# Designing a helical minibinder against a bacterial helix-turn-helix regulator

The site on this bacterial helix-turn-helix transcriptional regulator poses a problem of mixed chemistry: tyrosines and aliphatic side chains lie among acidic residues along a pair of helices. A binder has to cover the nonpolar surface without stranding the charges beside it. All structures and binding effects described here came from a prediction model, not from experiments.

Target sequence: MARINAKALHEQAMRDDPEYRREYEALEEEYNLVEAMLDARQQAGLTQAQVAERMGVKQPVVAKMEGGKSNVSLDTLKRYAKATGTKIKVEFTRV

Starting 88-residue binder: HLSEAMIEILIKPALLFQKKIIKEVLKRFREGKLTFEEGRKAFLDAVDEYNEELMKIIGKPEVAKLLERKKKEGLKALEKEMEKIRNQ

Modelled complex:
């Protein structure tokens, strides 16, 4: 049988490859955060520059936040939420 | 509408996984356990299977489009390496 079992290879990589595991585990959380930020800004009808102005930062700061893998503090997220007219709600879910 | 930078970050696990699939196909091909066409099919099937699961998490058309492009690029890289082995 010539088939490669993708699920088995994934599970082996999760056990044996720290770089793969790190990138895979970060995927869902990074995506959800960035999408929530983009959605908040878009529903407010604002550009990145306009959000930056409201936050008192330069536009590249907002671009970096929305680009993912940024080390964003809770205080910075709260200011982004205020600038976009939203509030942050956090849940921890069991795995 | 995701930025290009975010899309590239989101597909990183898929790119790492493609390299693992290529390594496994090349190993079997070098050992004489796969024909050239079986190697192509094994790669495409494994990548499709993986990307389908990944899309359950992400679910965005622009991510799916980039994953398909990277699959095609990965296939070309695999074919080049198998041809080198076949010509040794």
């Amino acid at each position: 049988m010539a088939r490669i079992n993708a699920k088995a290879l994934h599970e082996q990589a999760m056990r044996d490859d720290p770089e793969y595991r790190r990138e895979y585990e970060a995927l869902e959380e990074e995506y959800n955060l960035v999408e929530a930020m983009l959605d908040a800004r878009q529903q407010a009808g604002l550009t990145q520059a306009q959000v930056a102005e409201r936050m008192g930062v330069k536009q590249p700061v907002v671009a970096k936040m929305e680009g993912g893998k940024s080390n964003v503090s809770l205080d910075t997220l709260k200011r982004y939420a205020k600038a976009t007219g939203t509030k942050i709600k956090v849940e921890f879910t069991r795995v | 509408h995701l930025s290009e930078a975010m899309i590239e970050i989101l597909i990183k696990p898929a790119l790492l996984f493609q390299k693992k699939i290529i390594k496994e196909v090349l190993k079997r091909f070098r050992e004489g356990k796969l024909t050239f066409e079986e190697g192509r099919k094994a790669f495409l099937d494994a990548v499709d299977e993986y990307n389908e699961e990944l899309m359950k998490i992400i679910g965005k058309p622009e991510v799916a489009k980039l994953l398909e492009r990277k699959k095609k690029e990965g296939l070309k890289a695999l074919e080049k390496e198998m041809e080198k082995i076949r010509n040794q």

Each mutant carried two edits to the binder and was compared with the working design, the best one up to that point, beginning with the starting binder.

## Helix 1 and the residues around it

The first mutant combined Phe17→Met with Ala46→Arg. Phe17 had nestled among the target's Ala6, Leu9, His10 and Tyr20, and Ala46 had touched target Ile4. Predicted affinity fell, and the model could not place the mutant reliably. A long, charged arginine may have fitted poorly beside Ile4, though the edits were not tested separately.

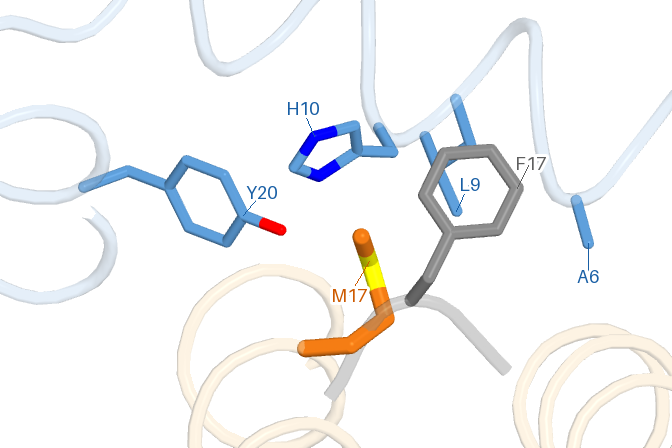
Phe17→Met among target Ala6, Leu9, His10 and Tyr20, with the old side chain gray, the new one orange and target residues blue. In every panel, a dashed line is a polar contact in that particular model; the text follows the consensus of the predictions, so the two can differ.

Lys20→Phe came with Glu49→Tyr. Lys20 had lain along target Leu9, Ala13 and Tyr20 and formed a salt bridge with Asp17, while Glu49 had paired with target Arg3 and touched Ala6. This was a poorer predicted binder, with no dependable binding geometry. Neither aromatic ring could replace a salt bridge, which may explain the loss.

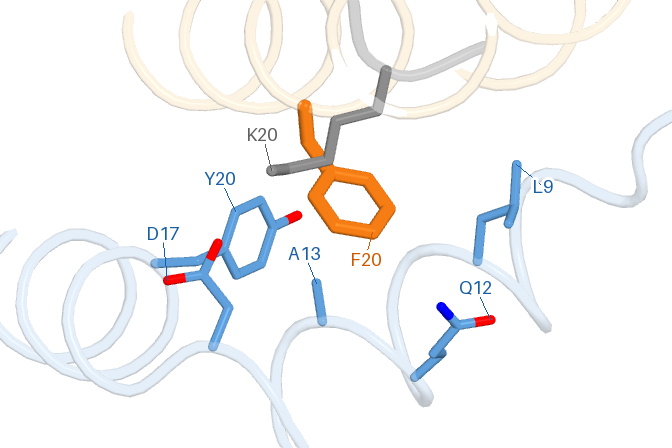
Lys20→Phe beside target Leu9, Ala13, Asp17 and Tyr20.

Ser3→Val and Leu10→Ile changed a serine that grazed target Glu66 and Gly67 and a leucine that rested on target Leu27 and Tyr31. Computed binding stayed about level. Val3 reached target Leu38, while Ile10 kept only Leu27, so a small nonpolar gain may have offset a small loss.

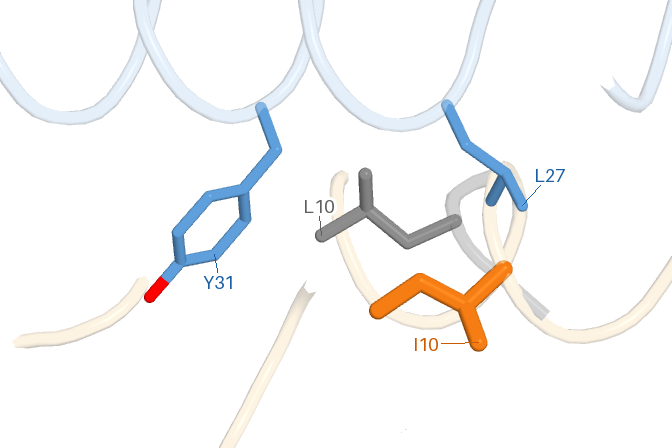
Leu10→Ile near target Leu27 and Tyr31.

Met6→Phe was paired with Phe17→Thr. Met6 had contacted target Glu30, Tyr31, Val34 and Gly67, far from the pocket holding Phe17. Predicted affinity hardly moved. The binder repositioned, with Phe6 against target Tyr31, Val34 and Leu38, and Thr17 hydrogen-bonded to target Tyr20. The ring at position 17 thus seemed dispensable, at least in this combination.

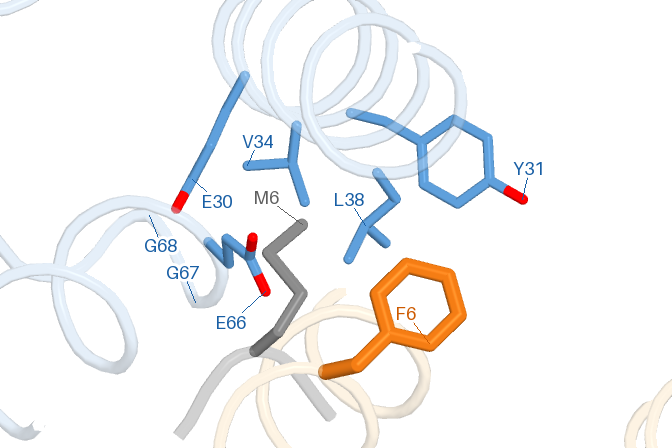
Met6→Phe near target Glu30, Tyr31, Val34, Leu38 and Gly67.

Phe17→Tyr added a hydroxyl to the ring lying against target Leu9 and His10, and Glu49→Asp shortened the partner of target Arg3. Computed binding went down, and the arrangement of the complex became uncertain. The hydroxyl may have crowded the pocket, but the aspartate could also have contributed.

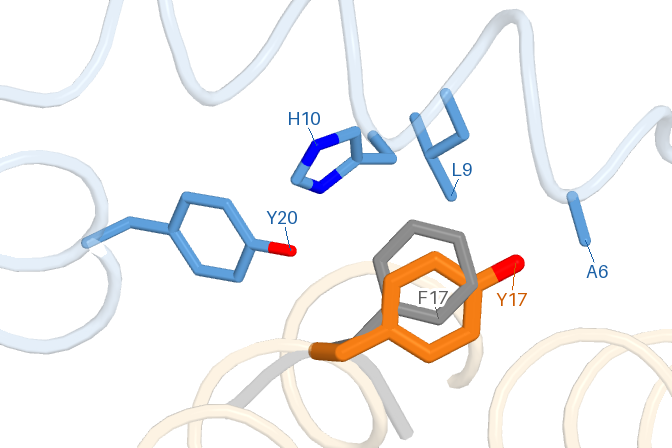
Phe17→Tyr among target Ala6, Leu9, His10 and Tyr20.

Phe17→Met returned in that same pocket, now with Leu54→Trp at a residue touching target Leu27. The mutant was about as good a predicted binder as the working design. Met17 kept target Leu9, His10 and Tyr20, and Trp54 spanned target Tyr24 and Leu27. Since methionine was tolerated here, Arg46 became the likelier cause of the first mutant's decline.

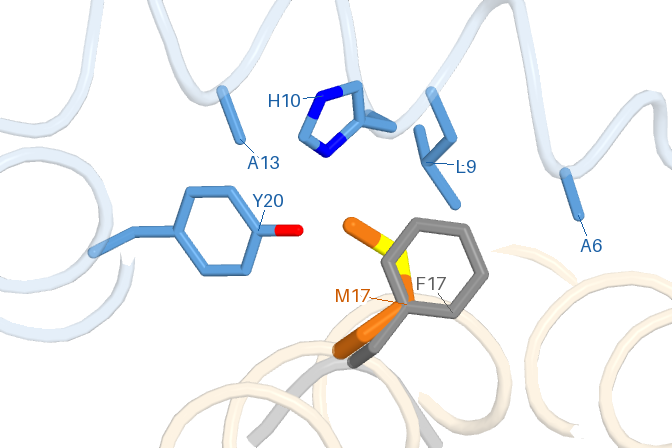
Phe17→Met with target Ala6, Leu9, His10, Ala13 and Tyr20.

Lys20→Asp reversed the charge facing target Asp17, and Glu38→Val replaced a residue touching target Ala2. Predicted affinity dropped, and no trustworthy complex emerged. Repulsion between the aspartates was a plausible reason, and both weaker mutants at position 20 had removed its positive charge.

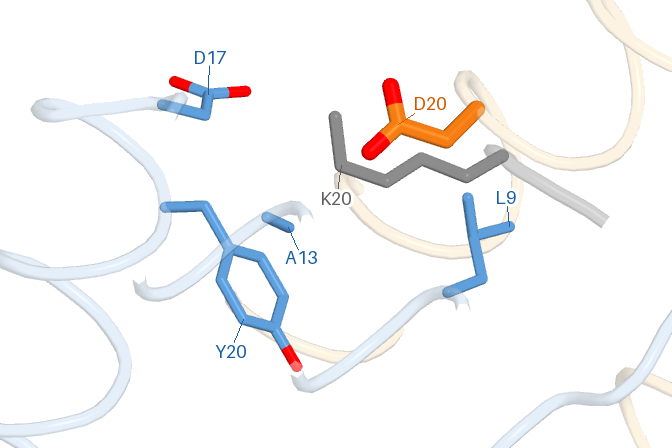
Lys20→Asp beside target Leu9, Ala13, Asp17 and Tyr20.

## Helix 2 and the loop after it

Ala46→Gln and Lys60→Val altered the alanine against target Ile4 and a lysine that leaned on target Tyr31 and paired with Glu35. Computed binding was essentially unchanged. The binder settled differently, with Gln46 hydrogen-bonding to the backbone of target Ile4 and Ala6, and Val60 only brushing target Gln42. Position 46 apparently had room for a larger neutral side chain.

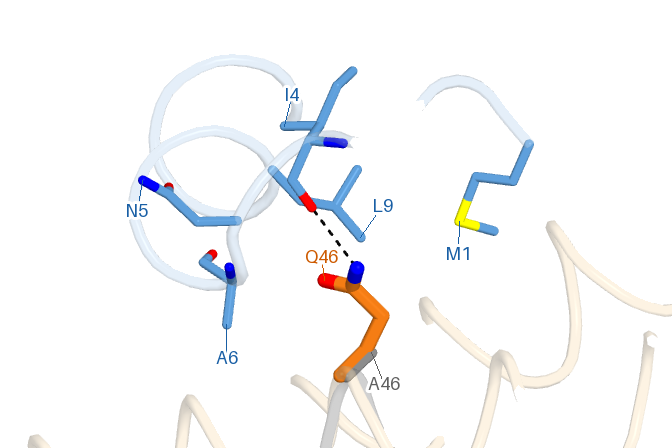
Ala46→Gln near target Ile4, Asn5 and Ala6, with the old binder overlaid on the new pose.

Glu49→Asn and Lys60→Glu changed the residues that formed salt bridges with target Arg3 and Glu35, respectively. Predicted affinity held steady. In an adjusted pose, Asn49 stayed on target Ala6 and Glu60 hydrogen-bonded to target Gln42. Neither salt bridge appeared essential, which pointed toward position 20, or the bulk of Tyr49, as the trouble in the second mutant. The starting binder remained the working design.

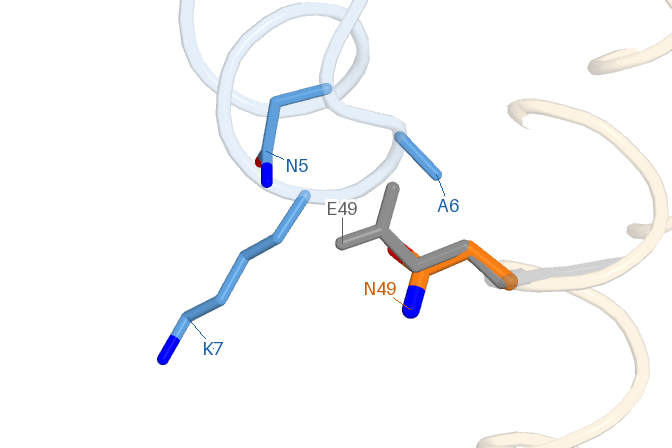
Glu49→Asn near target Asn5, Ala6 and Lys7, with the old binder overlaid on the new pose.

## The two ends of the interface

Met6→Glu put a charge where methionine had met target Glu30, Tyr31, Val34 and Gly67, and Ile21→Ala trimmed a residue that skimmed target Ile4 and Leu9. Predicted affinity rose, and this mutant became the working design. Glu6 made only glancing contact with target Ala63, Lys64, Glu66 and Gly67, and Ala21 with Leu9. The binder moved, however, bringing its Lys12 onto target Leu27, Leu16 onto Tyr24 and Glu24 onto Leu9. The gain may have come from this reseating, since the edited residues' own contacts did not explain it.

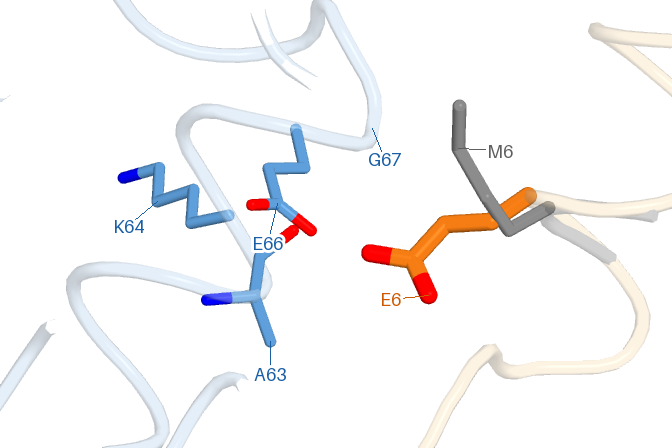
Met6→Glu near target Ala63, Lys64, Glu66 and Gly67, with the old binder overlaid on the new pose.

Glu24→Asp shortened a side chain lying across target Ile4 and Leu9, while Lys56→Asn replaced one at the fringe of target Gln42. Computed binding went down sharply, and the model found no convincing placement. Aspartate kept the charge but had one methylene fewer, suggesting that the nonpolar stem of Glu24 mattered.

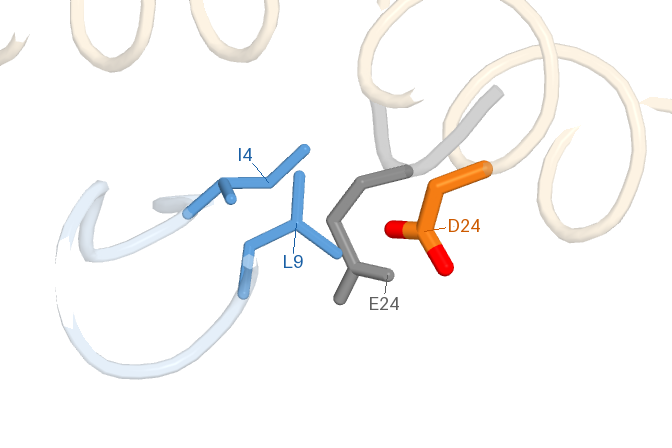
Glu24→Asp beside target Ile4 and Leu9.

Glu49→Asp was tried again, with Lys56→Ile. By now Glu49 touched target Ala6 and hydrogen-bonded to its backbone, while Lys56 still grazed target Gln42. Predicted affinity was much the same. Asp49 and the binder's Asp45 both paired with target Arg3, and Ile56 had no lasting contact. This tolerance made Tyr17 and Asp24 the stronger suspects in their earlier mutants, although the Tyr17 mutant had a different background.

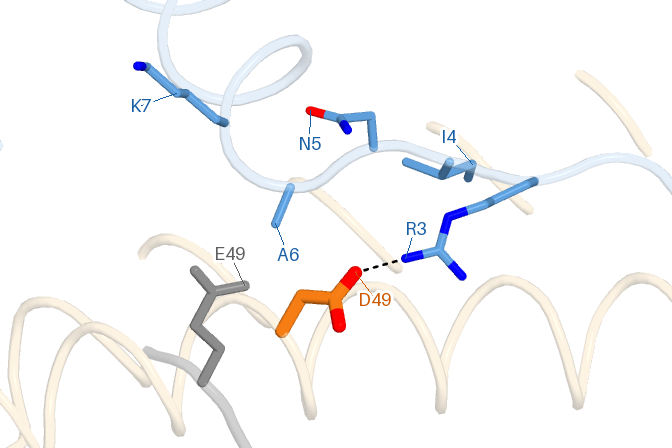
Glu49→Asp near target Arg3, Asn5 and Ala6.

## The central face of helix 1

Pro13→Lys was combined with Lys20→Arg. In the working design, Pro13 touched target Tyr31, and Lys20 ran along target Leu9, Ala13 and Tyr20 to pair with Asp17. The result was a far better predicted binder, and both edits were carried forward. As the binder shifted, Lys13 stretched over target Tyr24 and Leu27 and formed a salt bridge with Glu28, while Arg20 kept the partners of the lysine it replaced. Lysine suited position 13 chemically, offering a hydrocarbon stem for the nonpolar patch and a charged tip for the acid. Removing proline may also have regularized the helix, but neither edit could be credited alone.

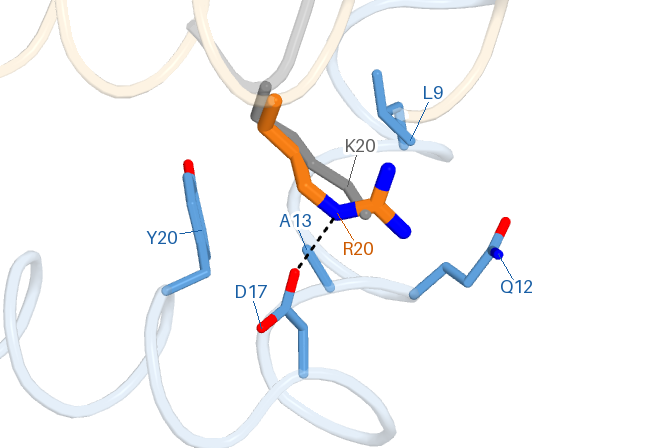
Lys20→Arg beside target Leu9, Ala13, Asp17 and Tyr20.

Leu10→Glu and Leu16→His replaced one leucine on target Tyr31 and another on target Tyr20, Glu23 and Tyr24. Computed binding declined. Both new residues kept those neighbours, and His16 added hydrogen bonds to Glu23 and the backbone of Tyr20. However, the binder's Lys19 lost its salt bridge with target Glu23, and Arg20 left target Leu9. The new bonds probably did not repay these losses and the cost of putting polar groups against tyrosine rings.

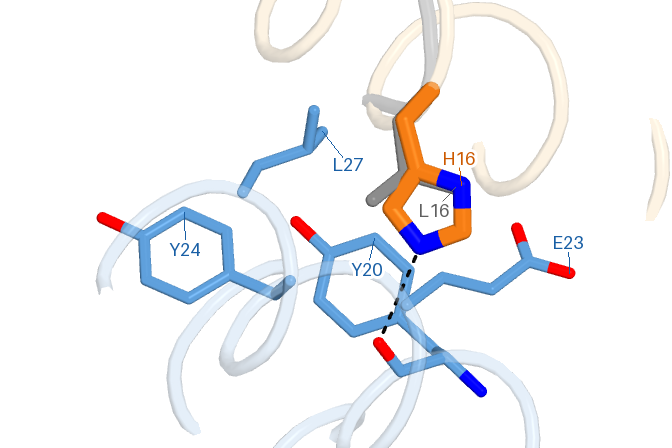
Leu16→His near target Tyr20, Glu23, Tyr24 and Leu27.

Lys12→Thr and Ala42→Met changed residues touching target Leu27 and Ile4, respectively. Predicted affinity showed no clear change, so neither edit was kept. Each new side chain retained its partner. Elsewhere, the binder's Glu24 left target Ile4 and hydrogen-bonded to Gln12, and Lys19 again parted from target Glu23. Gains and losses seemed to balance.

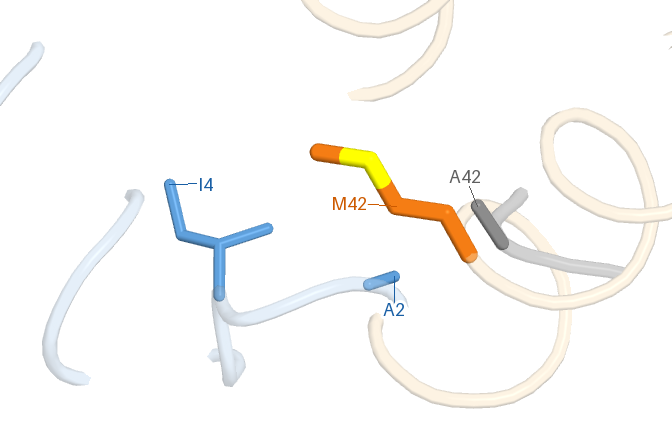
Ala42→Met beside target Ala2 and Ile4.

Lys13→Val and Glu24→Arg edited the lysine spanning target Tyr24, Leu27 and Glu28 and the glutamate on target Ile4 and Leu9. Predicted affinity fell steeply. Val13 still touched Tyr24 and Leu27 but could not pair with Glu28. Arg24 kept only Leu9, and the binder's Arg28 also lost target Ile4. The missing salt bridge, the charge reversal at position 24 or both could have been responsible.

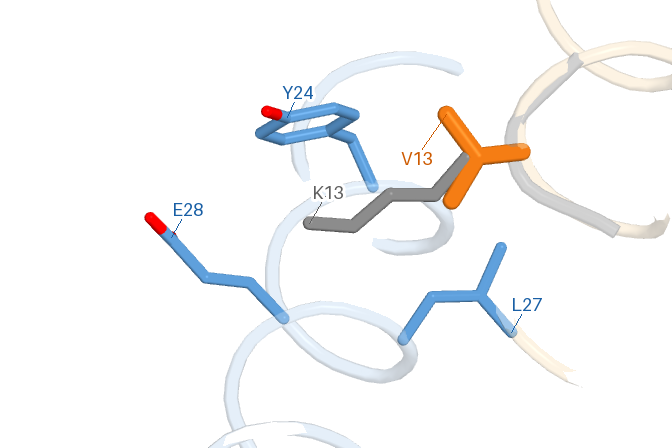
Lys13→Val near target Tyr24, Leu27 and Glu28.

## The interface as a whole

The best design overall carried Met6→Glu, Pro13→Lys, Lys20→Arg and Ile21→Ala. It was a far better predicted binder than the starting design, and its interface was modelled with confidence.

Final sequence: HLSEAEIEILIKKALLFQKRAIKEVLKRFREGKLTFEEGRKAFLDAVDEYNEELMKIIGKPEVAKLLERKKKEGLKALEKEMEKIRNQ

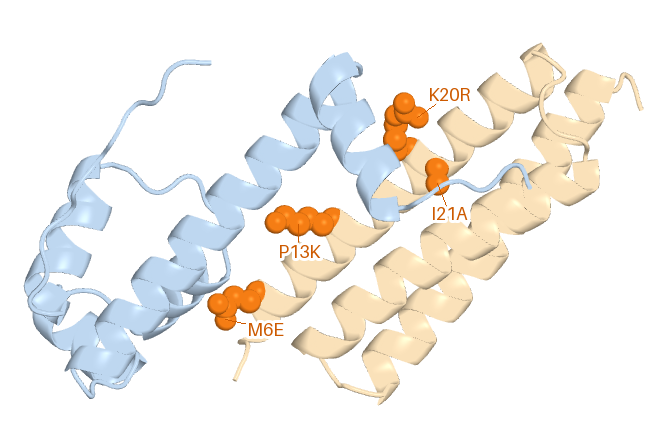
The final complex, with the target pale blue, the binder pale orange and side chains that differ from the start as orange spheres.

The predictions favored long, positively charged side chains at binder positions 13 and 20, able to lie across the target's tyrosines and aliphatic residues and reach its Glu28 and Asp17. The binder's Glu8, Lys19 and Lys23 added salt bridges to target Lys69, Glu23 and Asp17, respectively. Nonpolar residues were preferred at positions 10 and 16, covering target Tyr31, Tyr20 and Tyr24, with the binder's Ile9 against target Leu27 and Tyr31. Glutamate was favored at position 24, beside target Ile4 and Leu9, as both mutants that replaced it had much lower predicted affinity. Glu6 and Ala21 were favored as a pair, for less clear reasons.

Positions 12, 42, 49, 54, 56 and 60 accepted some substitutions without a computed gain, and position 17 tolerated methionine or threonine. Bearing in mind that every edit had a partner, the predictions argued against losing the positive charge at 13 or 20, making 10 and 16 polar together, shortening or reversing the charge of Glu24, and introducing Tyr17, Arg46 or Tyr49.